The target is a T9SS type A sorting domain-containing protein from Bacteroidota.

Target sequence: MYLDKESCHIHFGLGARQIQLYNLQGKVIREWLVPQGCIFMDVSLKNLPTGIYLFRVTENQGVKGMRVVKI

Starting nanobody, numbered sequentially along the chain: QVQLQESGGGLVQAGGSLRLSCAAAGRTSSINNIGWFRQAPGKEREFVGTMFFGSGNIYYADSVKGRFIISRDNAKNTVYLQMNSLKPEDTAVYYCAANVDDYRTGRSGYYWGQGTQVTVSS

A model of the two together, with the target as the first chain:
């Protein structure tokens, strides 16, 4: 995962269905549906304050978390 | 608040080519990606491919990789699907869909076109 112009490139396994972005208070602040068959997705962090956020990727086999720092 | 309109569908012989267009209108600057999906009668809708606007990356389903090409004309807010080496199993209604960010609410929305029929005869 890396940032490019406030875009975040996220890799995940087959079967991913949803990506959610949480702030540190546990609030879902953005969410995206993942098209069936995609193993990566570019998502925008535009207009978010600088800070630490958590991605949650819901997959067929479970849930994965990834921390991101927006500068 | 994005409107999508597909065009370019039709009848074509196996082995032929068609180019579909997806014209986007409205708040197009908030589009994260535009993708192509297809649905044959009695089957589930199938992912075909998508273009991510921020990175420019393009991803294809395995079933079309090497035959279909997604491109974009930024001046016209139009995404194209060039379909080459068409097979009868590519027969379907093709839809474009945009994942659009709403920065006021923090929620993304999906907007779908009406669909265009592609029929590939053997």
């Amino acid at each position: 995962m890396y940032l490019d112009k406030e875009s975040c490139h996220i890799h995940f396994g087959l079967g991913a269905r949803q990506i959610q972005l949480y702030n540190l208070q546990g609030k879902v602040i953005r969410e995206w549906l993942v098209p069936q068959g995609c193993i990566f997705m570019d998502v925008s962090l535009k207009n978010l304050p600088t800070g630490i956020y958590l991605f949650r990727v819901t997959e067929n086999q479970g849930v994965k978390g990834m921390r991101v720092v927006k500068i | 608040q994005v409107q999508l309109q597909e065009s370019g569908g039709g009848l074509v012989q196996a082995g032929g080519s068609l180019r579909l267009s997806c014209a986007a209108a409205g708040r197009t600057s908030s589009i994260n990606n535009i993708g192509w999906f297809r649905q044959a009668p009695g089957k589930e809708r199938e992912f075909v491919g998508t273009m991510f606007f921020g990175s420019g990356n393009i991803y294809y389903a395995d079933s079309v990789k090497g035959r279909f090409i997604i491109s974009r004309d930024n001046a016209k807010n139009t995404v194209y699907l060039q379909m080459n080496s068409l097979k009868p199993e590519d027969t379907a209604v093709y839809y474009c869909a945009a994942n659009v960010d709403d920065y006021r609410t923090g929620r993304s929305g999906y907007y779908w076109g009406q669909g265009t029929q592609v029929t590939v005869s053997s």

All structures and outcomes here are computed, so experiments might show different effects on binding.

## G54L and N57R

What do G54L and N57R do together in the nanobody's CDR2? The design ranks higher and becomes the baseline. The starting nanobody has no reliable placement on the target, but now Leu54 rests against the target's Ser7, Val43 and Ser44, and Arg57 against its His9. Larger side chains may give the loop a foothold, though neither replacement can take the credit alone.

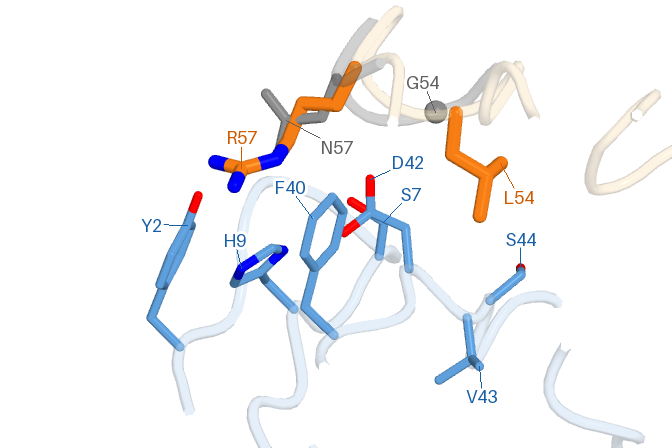
G54L and N57R near target Ser7, His9, Val43 and Ser44, with old side chains gray, new ones orange and target residues blue. Here and below, any dashes link polar atoms that lie close in one sampled model; some don't hold up in repeat predictions, and the text doesn't count them.

## Y59A

What if Y59A trims a CDR2 ring to a methyl group? This is predicted to boost binding, and Ala59 is carried forward. Tyr59 hydrogen-bonds to the target's Gly37 backbone and touches Cys38, Ile39 and Phe40, whereas alanine keeps only Phe40. The binder's Asn99 also loses a backbone bond to target Leu33. These losses don't explain the gain, but a small residue may let the loop settle more comfortably.

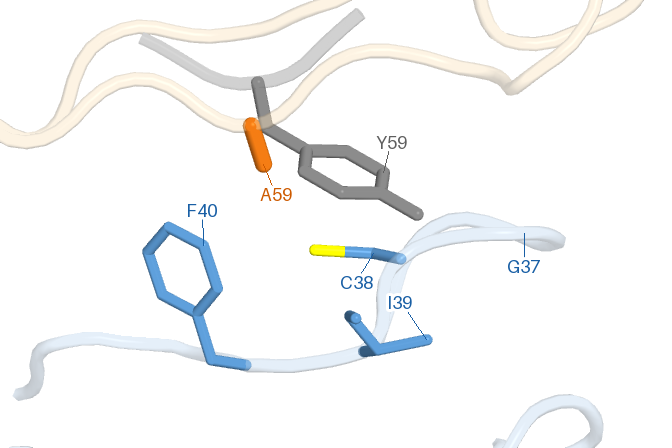
Y59A beside target Gly37, Cys38, Ile39 and Phe40.

## D101R

How does D101R, a charge reversal in CDR3, fare? It ranks far lower, so the baseline stands. Asp101 hydrogen-bonds to the target's Trp32, and with arginine there the model cannot settle on a complex. Losing that bond may matter in this version of the nanobody.

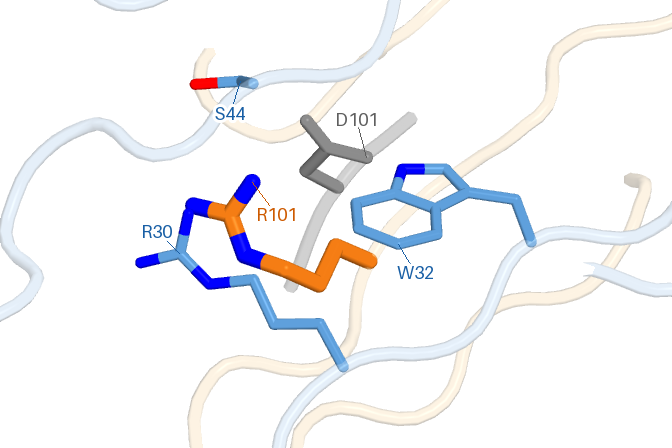
D101R with target Arg30, Trp32 and Ser44.

## A59K, Y103K and S108T

What comes of combining A59K in CDR2 with Y103K and S108T in CDR3? Predicted binding drops sharply, and the placement becomes uncertain. In the baseline, Ala59 touches target Phe40, Tyr103 lies against Arg30 and bonds to Ser44, and Ser108 bonds to the Glu31 backbone while touching Trp32. With all three disturbed, the cause cannot be singled out.

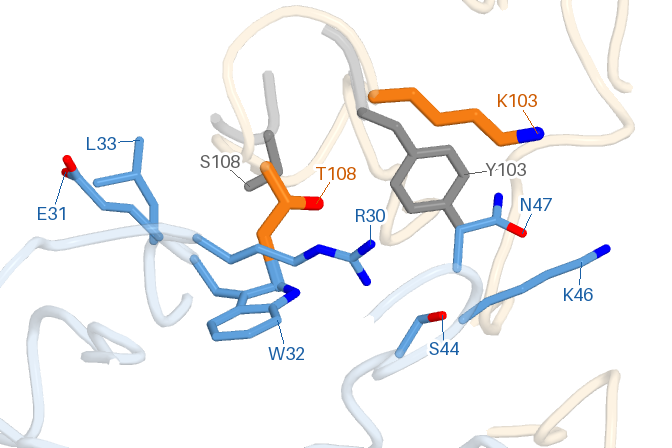
S108T and Y103K near target Arg30, Glu31, Trp32 and Ser44.

## F52V

Can valine stand in for CDR2's phenylalanine, as F52V? The design ranks far lower. Phe52 covers the target's Phe40, Met41 and Asp42, while the valine version finds no dependable fit. Valine is hydrophobic too, but probably too short to span this stretch of strand.

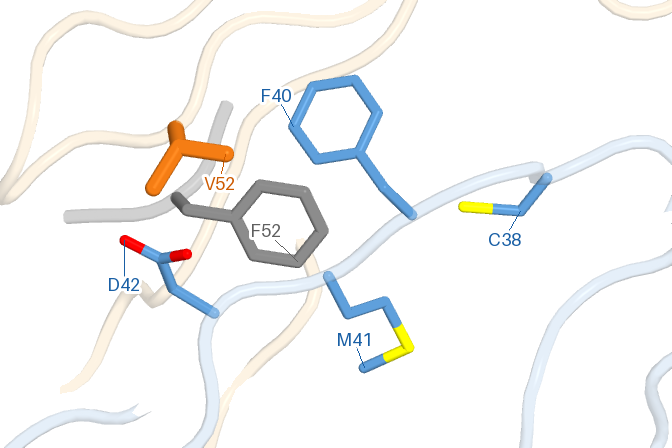
F52V against target Phe40, Met41 and Asp42.

## N32H and S108F

What happens with two new rings, N32H in CDR1 and S108F in CDR3? The pair is predicted to diminish binding greatly, and no clear complex emerges. The binder's Asn32 and Ser108 normally hydrogen-bond to the target backbone, at Asp42 and Glu31 respectively. Either ring could crowd a spot where a small polar group fits.

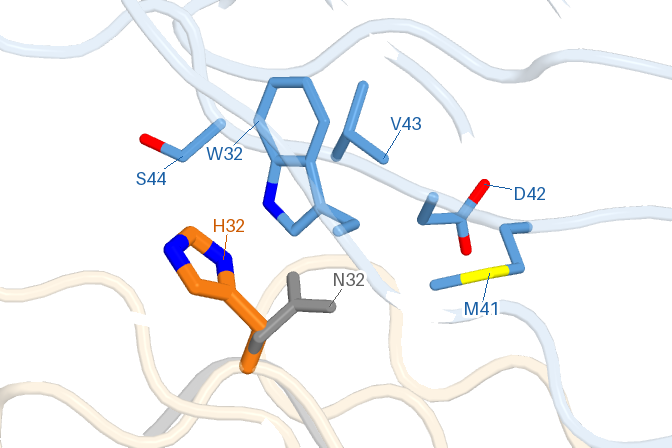
N32H near target Trp32, Asp42 and Ser44.

## F52M

How does a flexible side chain do in CDR2, with F52M? It ranks lower. Met52 reaches the same target residues as phenylalanine: Phe40, Met41 and Asp42. The binder's Leu54 even gains contact with target Asp42 and Val43, and its Ser55 backbone bonds to Asp42. The contacts don't account for the decline, though a flat, rigid ring may fit this surface more snugly.

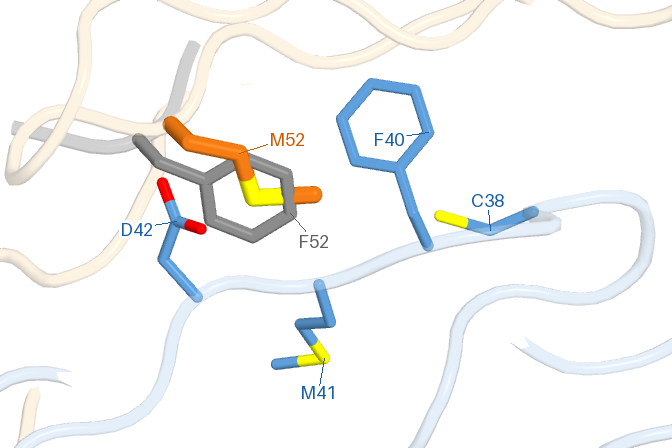
F52M alongside target Phe40, Met41 and Asp42.

## S108A

What does removing a CDR3 hydroxyl with S108A do? The ranking is essentially unchanged, and the baseline keeps serine. Ala108 touches target Leu33, giving up serine's bonds to Glu31 and contact with Trp32. The binder's Gly106 and Arg107 also let go of Glu31, and Tyr103 loses its bond to Ser44.

Meanwhile, binder Asn32 gains contact with target Trp32 and a bond to the Ser44 backbone, and Asn99 regains its bond to Leu33. The gains and losses seem to cancel.

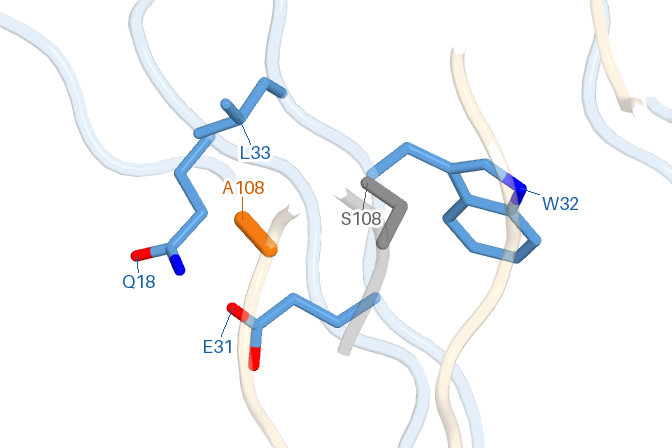
S108A near target Glu31, Trp32 and Leu33, with the old binder overlaid on the new pose.

## F52W

What about a larger CDR2 ring, through F52W? This is predicted to diminish binding. The model no longer places the nanobody with confidence, leaving nothing definite in place of Phe52's contacts with target Phe40, Met41 and Asp42. Tryptophan may be too bulky, suggesting that shape matters as well as aromatic character.

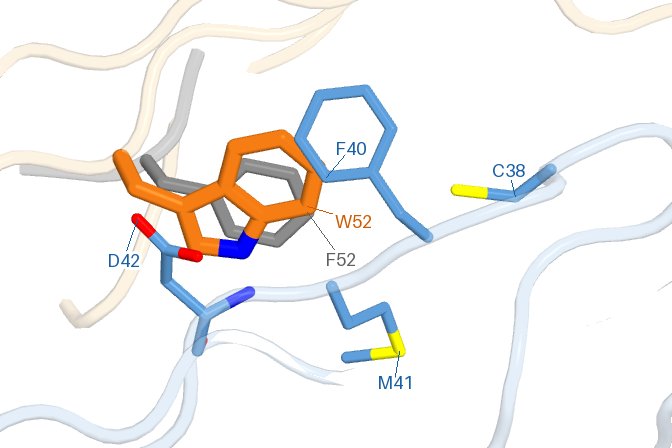
F52W next to target Phe40, Met41 and Asp42.

## S29F, D101R and Y110F

How does S29F in CDR1 combine with D101R and Y110F in CDR3? The design ranks far higher, and all three enter the baseline. Position 29 has no lasting target contact before or after. Phe110 sits against target Leu33, a natural hydrophobic partner, where tyrosine only grazes Leu33 and Pro35. Arg101 trades aspartate's bond to Trp32 for contact with target Arg30, despite their like charges.

The binder's Asn32 now touches and bonds to target Trp32 and also bonds to the Ser44 backbone. Binder Tyr103 loses Arg30 and Ser44, and Gly106 loses Glu31. No replacement earns the credit individually, and since D101R alone ranks far lower, its effect appears to depend on the other changes.

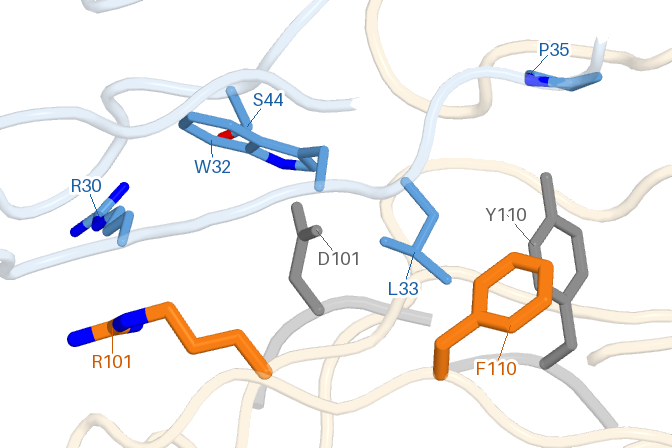
D101R and Y110F with target Arg30, Trp32, Leu33 and Pro35.

## F52G

What follows when F52G removes a CDR2 side chain altogether? Predicted binding falls steeply, with no trustworthy arrangement of the two proteins. Glycine has nothing to lay over target Phe40, Met41 and Asp42 as Phe52 does, and it may also loosen the loop.

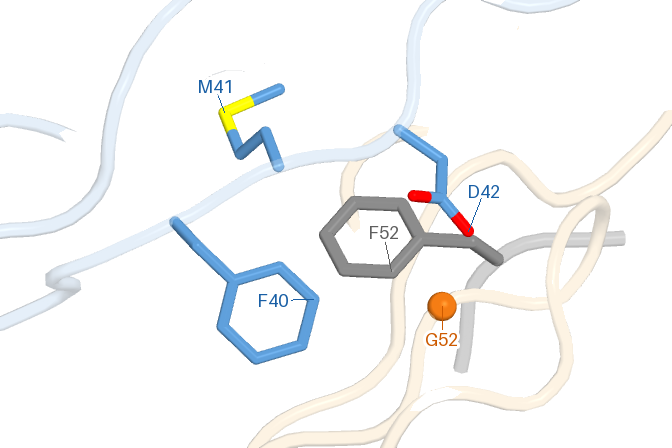
F52G by target Phe40, Met41 and Asp42.

## R57N, A59Y and R101D

What if R57N, A59Y and R101D restore three starting residues? The design ranks far lower and loses its defined fit. In the current baseline, Arg57 forms a salt bridge with target Asp42, bonds to Tyr2 and touches His9 and Phe40. Asparagine is shorter and uncharged, so it is a plausible culprit. However, Ala59 on target Phe40 and Arg101 on Arg30 change at the same time.

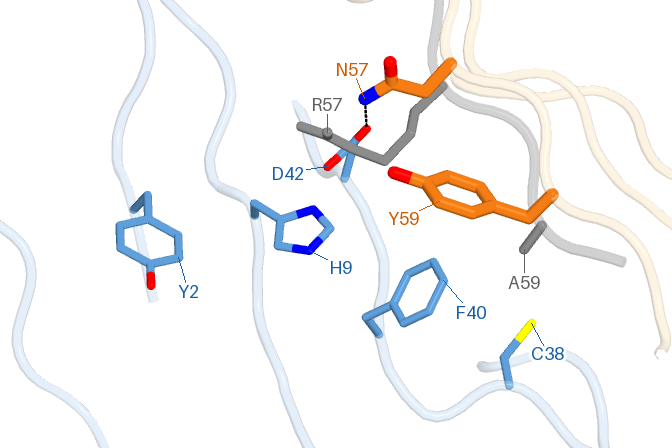
R57N and A59Y near target Tyr2, His9, Phe40 and Asp42.

## N32L

Does a nonpolar residue of similar size suit CDR1, as in N32L? The replacement is predicted to diminish binding severely, and the complex becomes uncertain. The binder's Asn32 hydrogen-bonds to target Trp32 and to the backbone of Asp42 and Ser44. Leucine's side chain can make none of those bonds, which likely explains the drop.

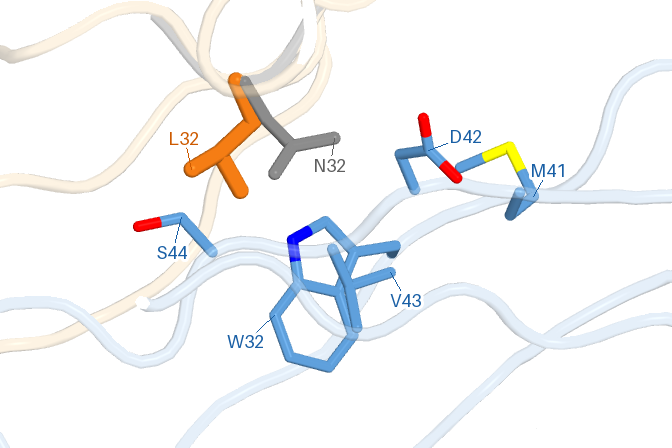
N32L overlaid on the baseline pose, with target Trp32, Asp42 and Ser44.

## R57Y and F110H

How do R57Y in CDR2 and F110H in CDR3 perform? Together they rank far lower, without a convincing binding mode. Tyrosine cannot reproduce Arg57's salt bridge to target Asp42, and histidine is a more polar partner for target Leu33 than Phe110. Either could be responsible.

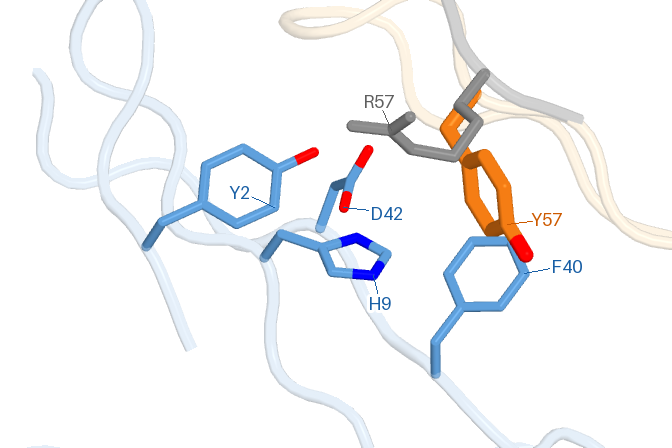
R57Y overlaid on the baseline pose, near target Tyr2, His9, Phe40 and Asp42.

## R57S and S108A

What about shrinking residues in both CDR2 and CDR3, with R57S and S108A? The ranking plunges, and the model cannot place the binder reliably. Serine lacks Arg57's charge and reach toward target Asp42 and Tyr2, while alanine lacks Ser108's hydroxyl beside Glu31. Because S108A is neutral in the earlier baseline, suspicion falls mainly on R57S.

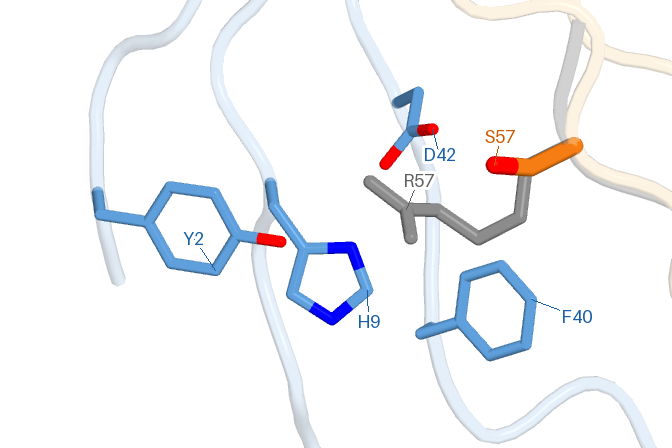
R57S overlaid on the baseline pose, beside target Tyr2, His9, Phe40 and Asp42.

## F52W, I58T and S108N

How does F52W fare alongside I58T in CDR2 and S108N in CDR3? This design ranks far lower, with its position on the target unresolved. In the baseline, Phe52 covers target Phe40 through Asp42, Ile58 only brushes Phe40, and Ser108 bonds to the Glu31 backbone. F52W already ranks lower alone, so it probably contributes, but the others may too.

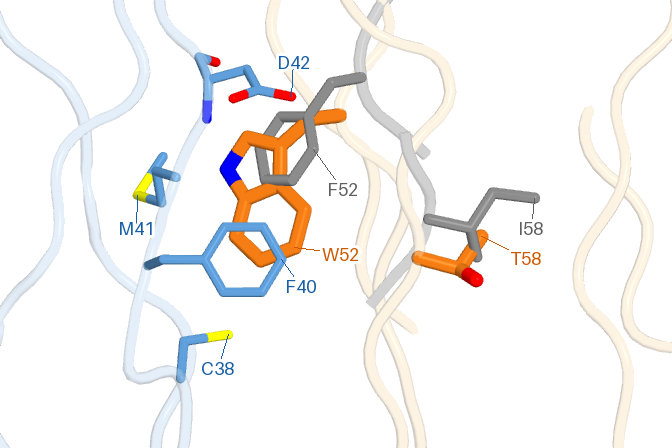
F52W and I58T near target Phe40, Met41 and Asp42.

## R57N and F110Y

What is the effect of reverting two positions with R57N and F110Y? Predicted binding is much weaker. Asn57 still touches target Phe40 and hydrogen-bonds to Asp42, but the salt bridge and the reach to Tyr2 and His9 are gone. Tyr110 merely skims Leu33 and Pro35, where Phe110 sits firmly on Leu33.

Binder Asn32 also loses its bond to target Trp32, and Ser108 stops packing against Glu31. The interface seems to loosen in several places, with the blame undivided between the replacements.

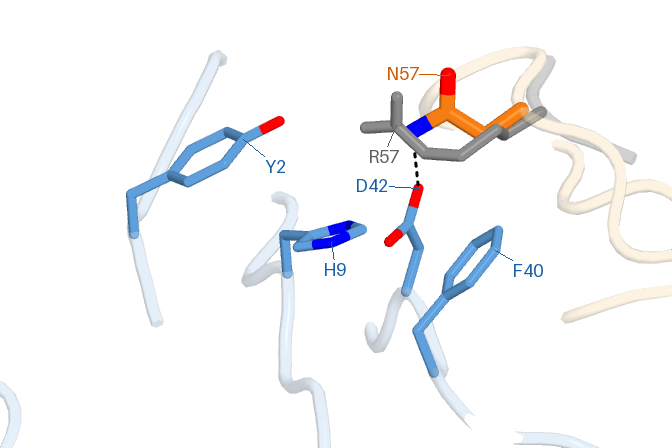
R57N with target Tyr2, His9, Phe40 and Asp42.

## A59L

What does a larger hydrophobic residue do in CDR2, with A59L? It ranks far lower. Leu59 touches target Tyr2 instead of Phe40, and the binder's Arg57 no longer packs against Asp42. Extra bulk may shift the loop, which fits alanine's advantage over tyrosine here.

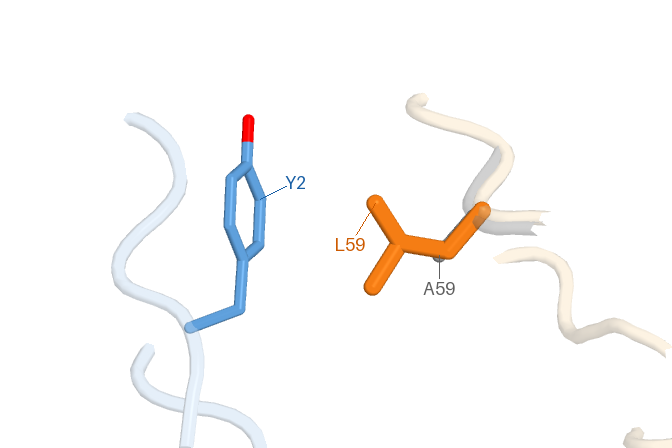
A59L near target Tyr2, with the old binder overlaid on the new pose.

## What this target wants

The best design carries S29F, G54L, N57R, Y59A, D101R and Y110F. It ranks far higher than the start and has a confidently predicted interface.

Its sequence: QVQLQESGGGLVQAGGSLRLSCAAAGRTFSINNIGWFRQAPGKEREFVGTMFFLSGRIAYADSVKGRFIISRDNAKNTVYLQMNSLKPEDTAVYYCAANVRDYRTGRSGFYWGQGTQVTVSS

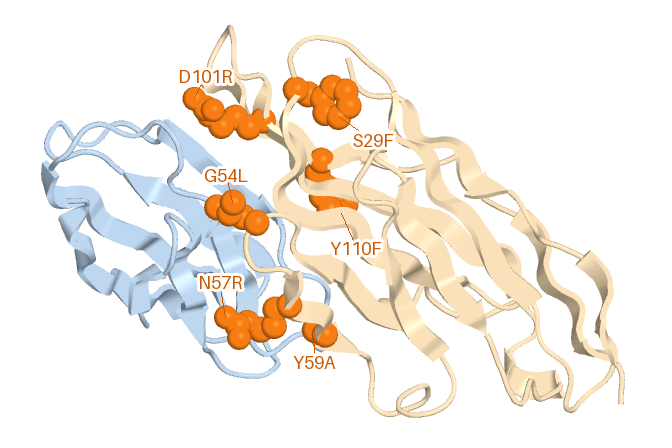
The final complex, with the target pale blue, the binder pale orange and side chains that differ from the start as orange spheres.

The predictions favor a CDR2 fitted closely to the target's Phe40–Asp42 strand. They prefer phenylalanine at binder position 52 over smaller, larger or more flexible residues, and a small residue at 59. Arginine's length and charge appear to suit 57, where it reaches target Asp42 and Tyr2, although it is never changed alone. Binder Ser55 also bonds to Asp42, and Leu54 rests on Glu6 and Ser7.

In CDR1, the predictions favor a compact hydrogen-bonding residue, Asn32, linking target Trp32 to the Asp42 and Ser44 backbone. In CDR3, they favor Phe110 on target Leu33 and Arg101 on Arg30, but only as tested together with Phe29. Binder Asn99 and Ser108 add bonds to the target backbone, though alanine at 108 is tolerated in an earlier baseline. The framework's Phe37 and Phe47 cover target Pro35.

The changes to avoid, by these predictions, are replacing binder Phe52, adding bulk at 59, making 32 nonpolar and, most likely, giving up Arg57.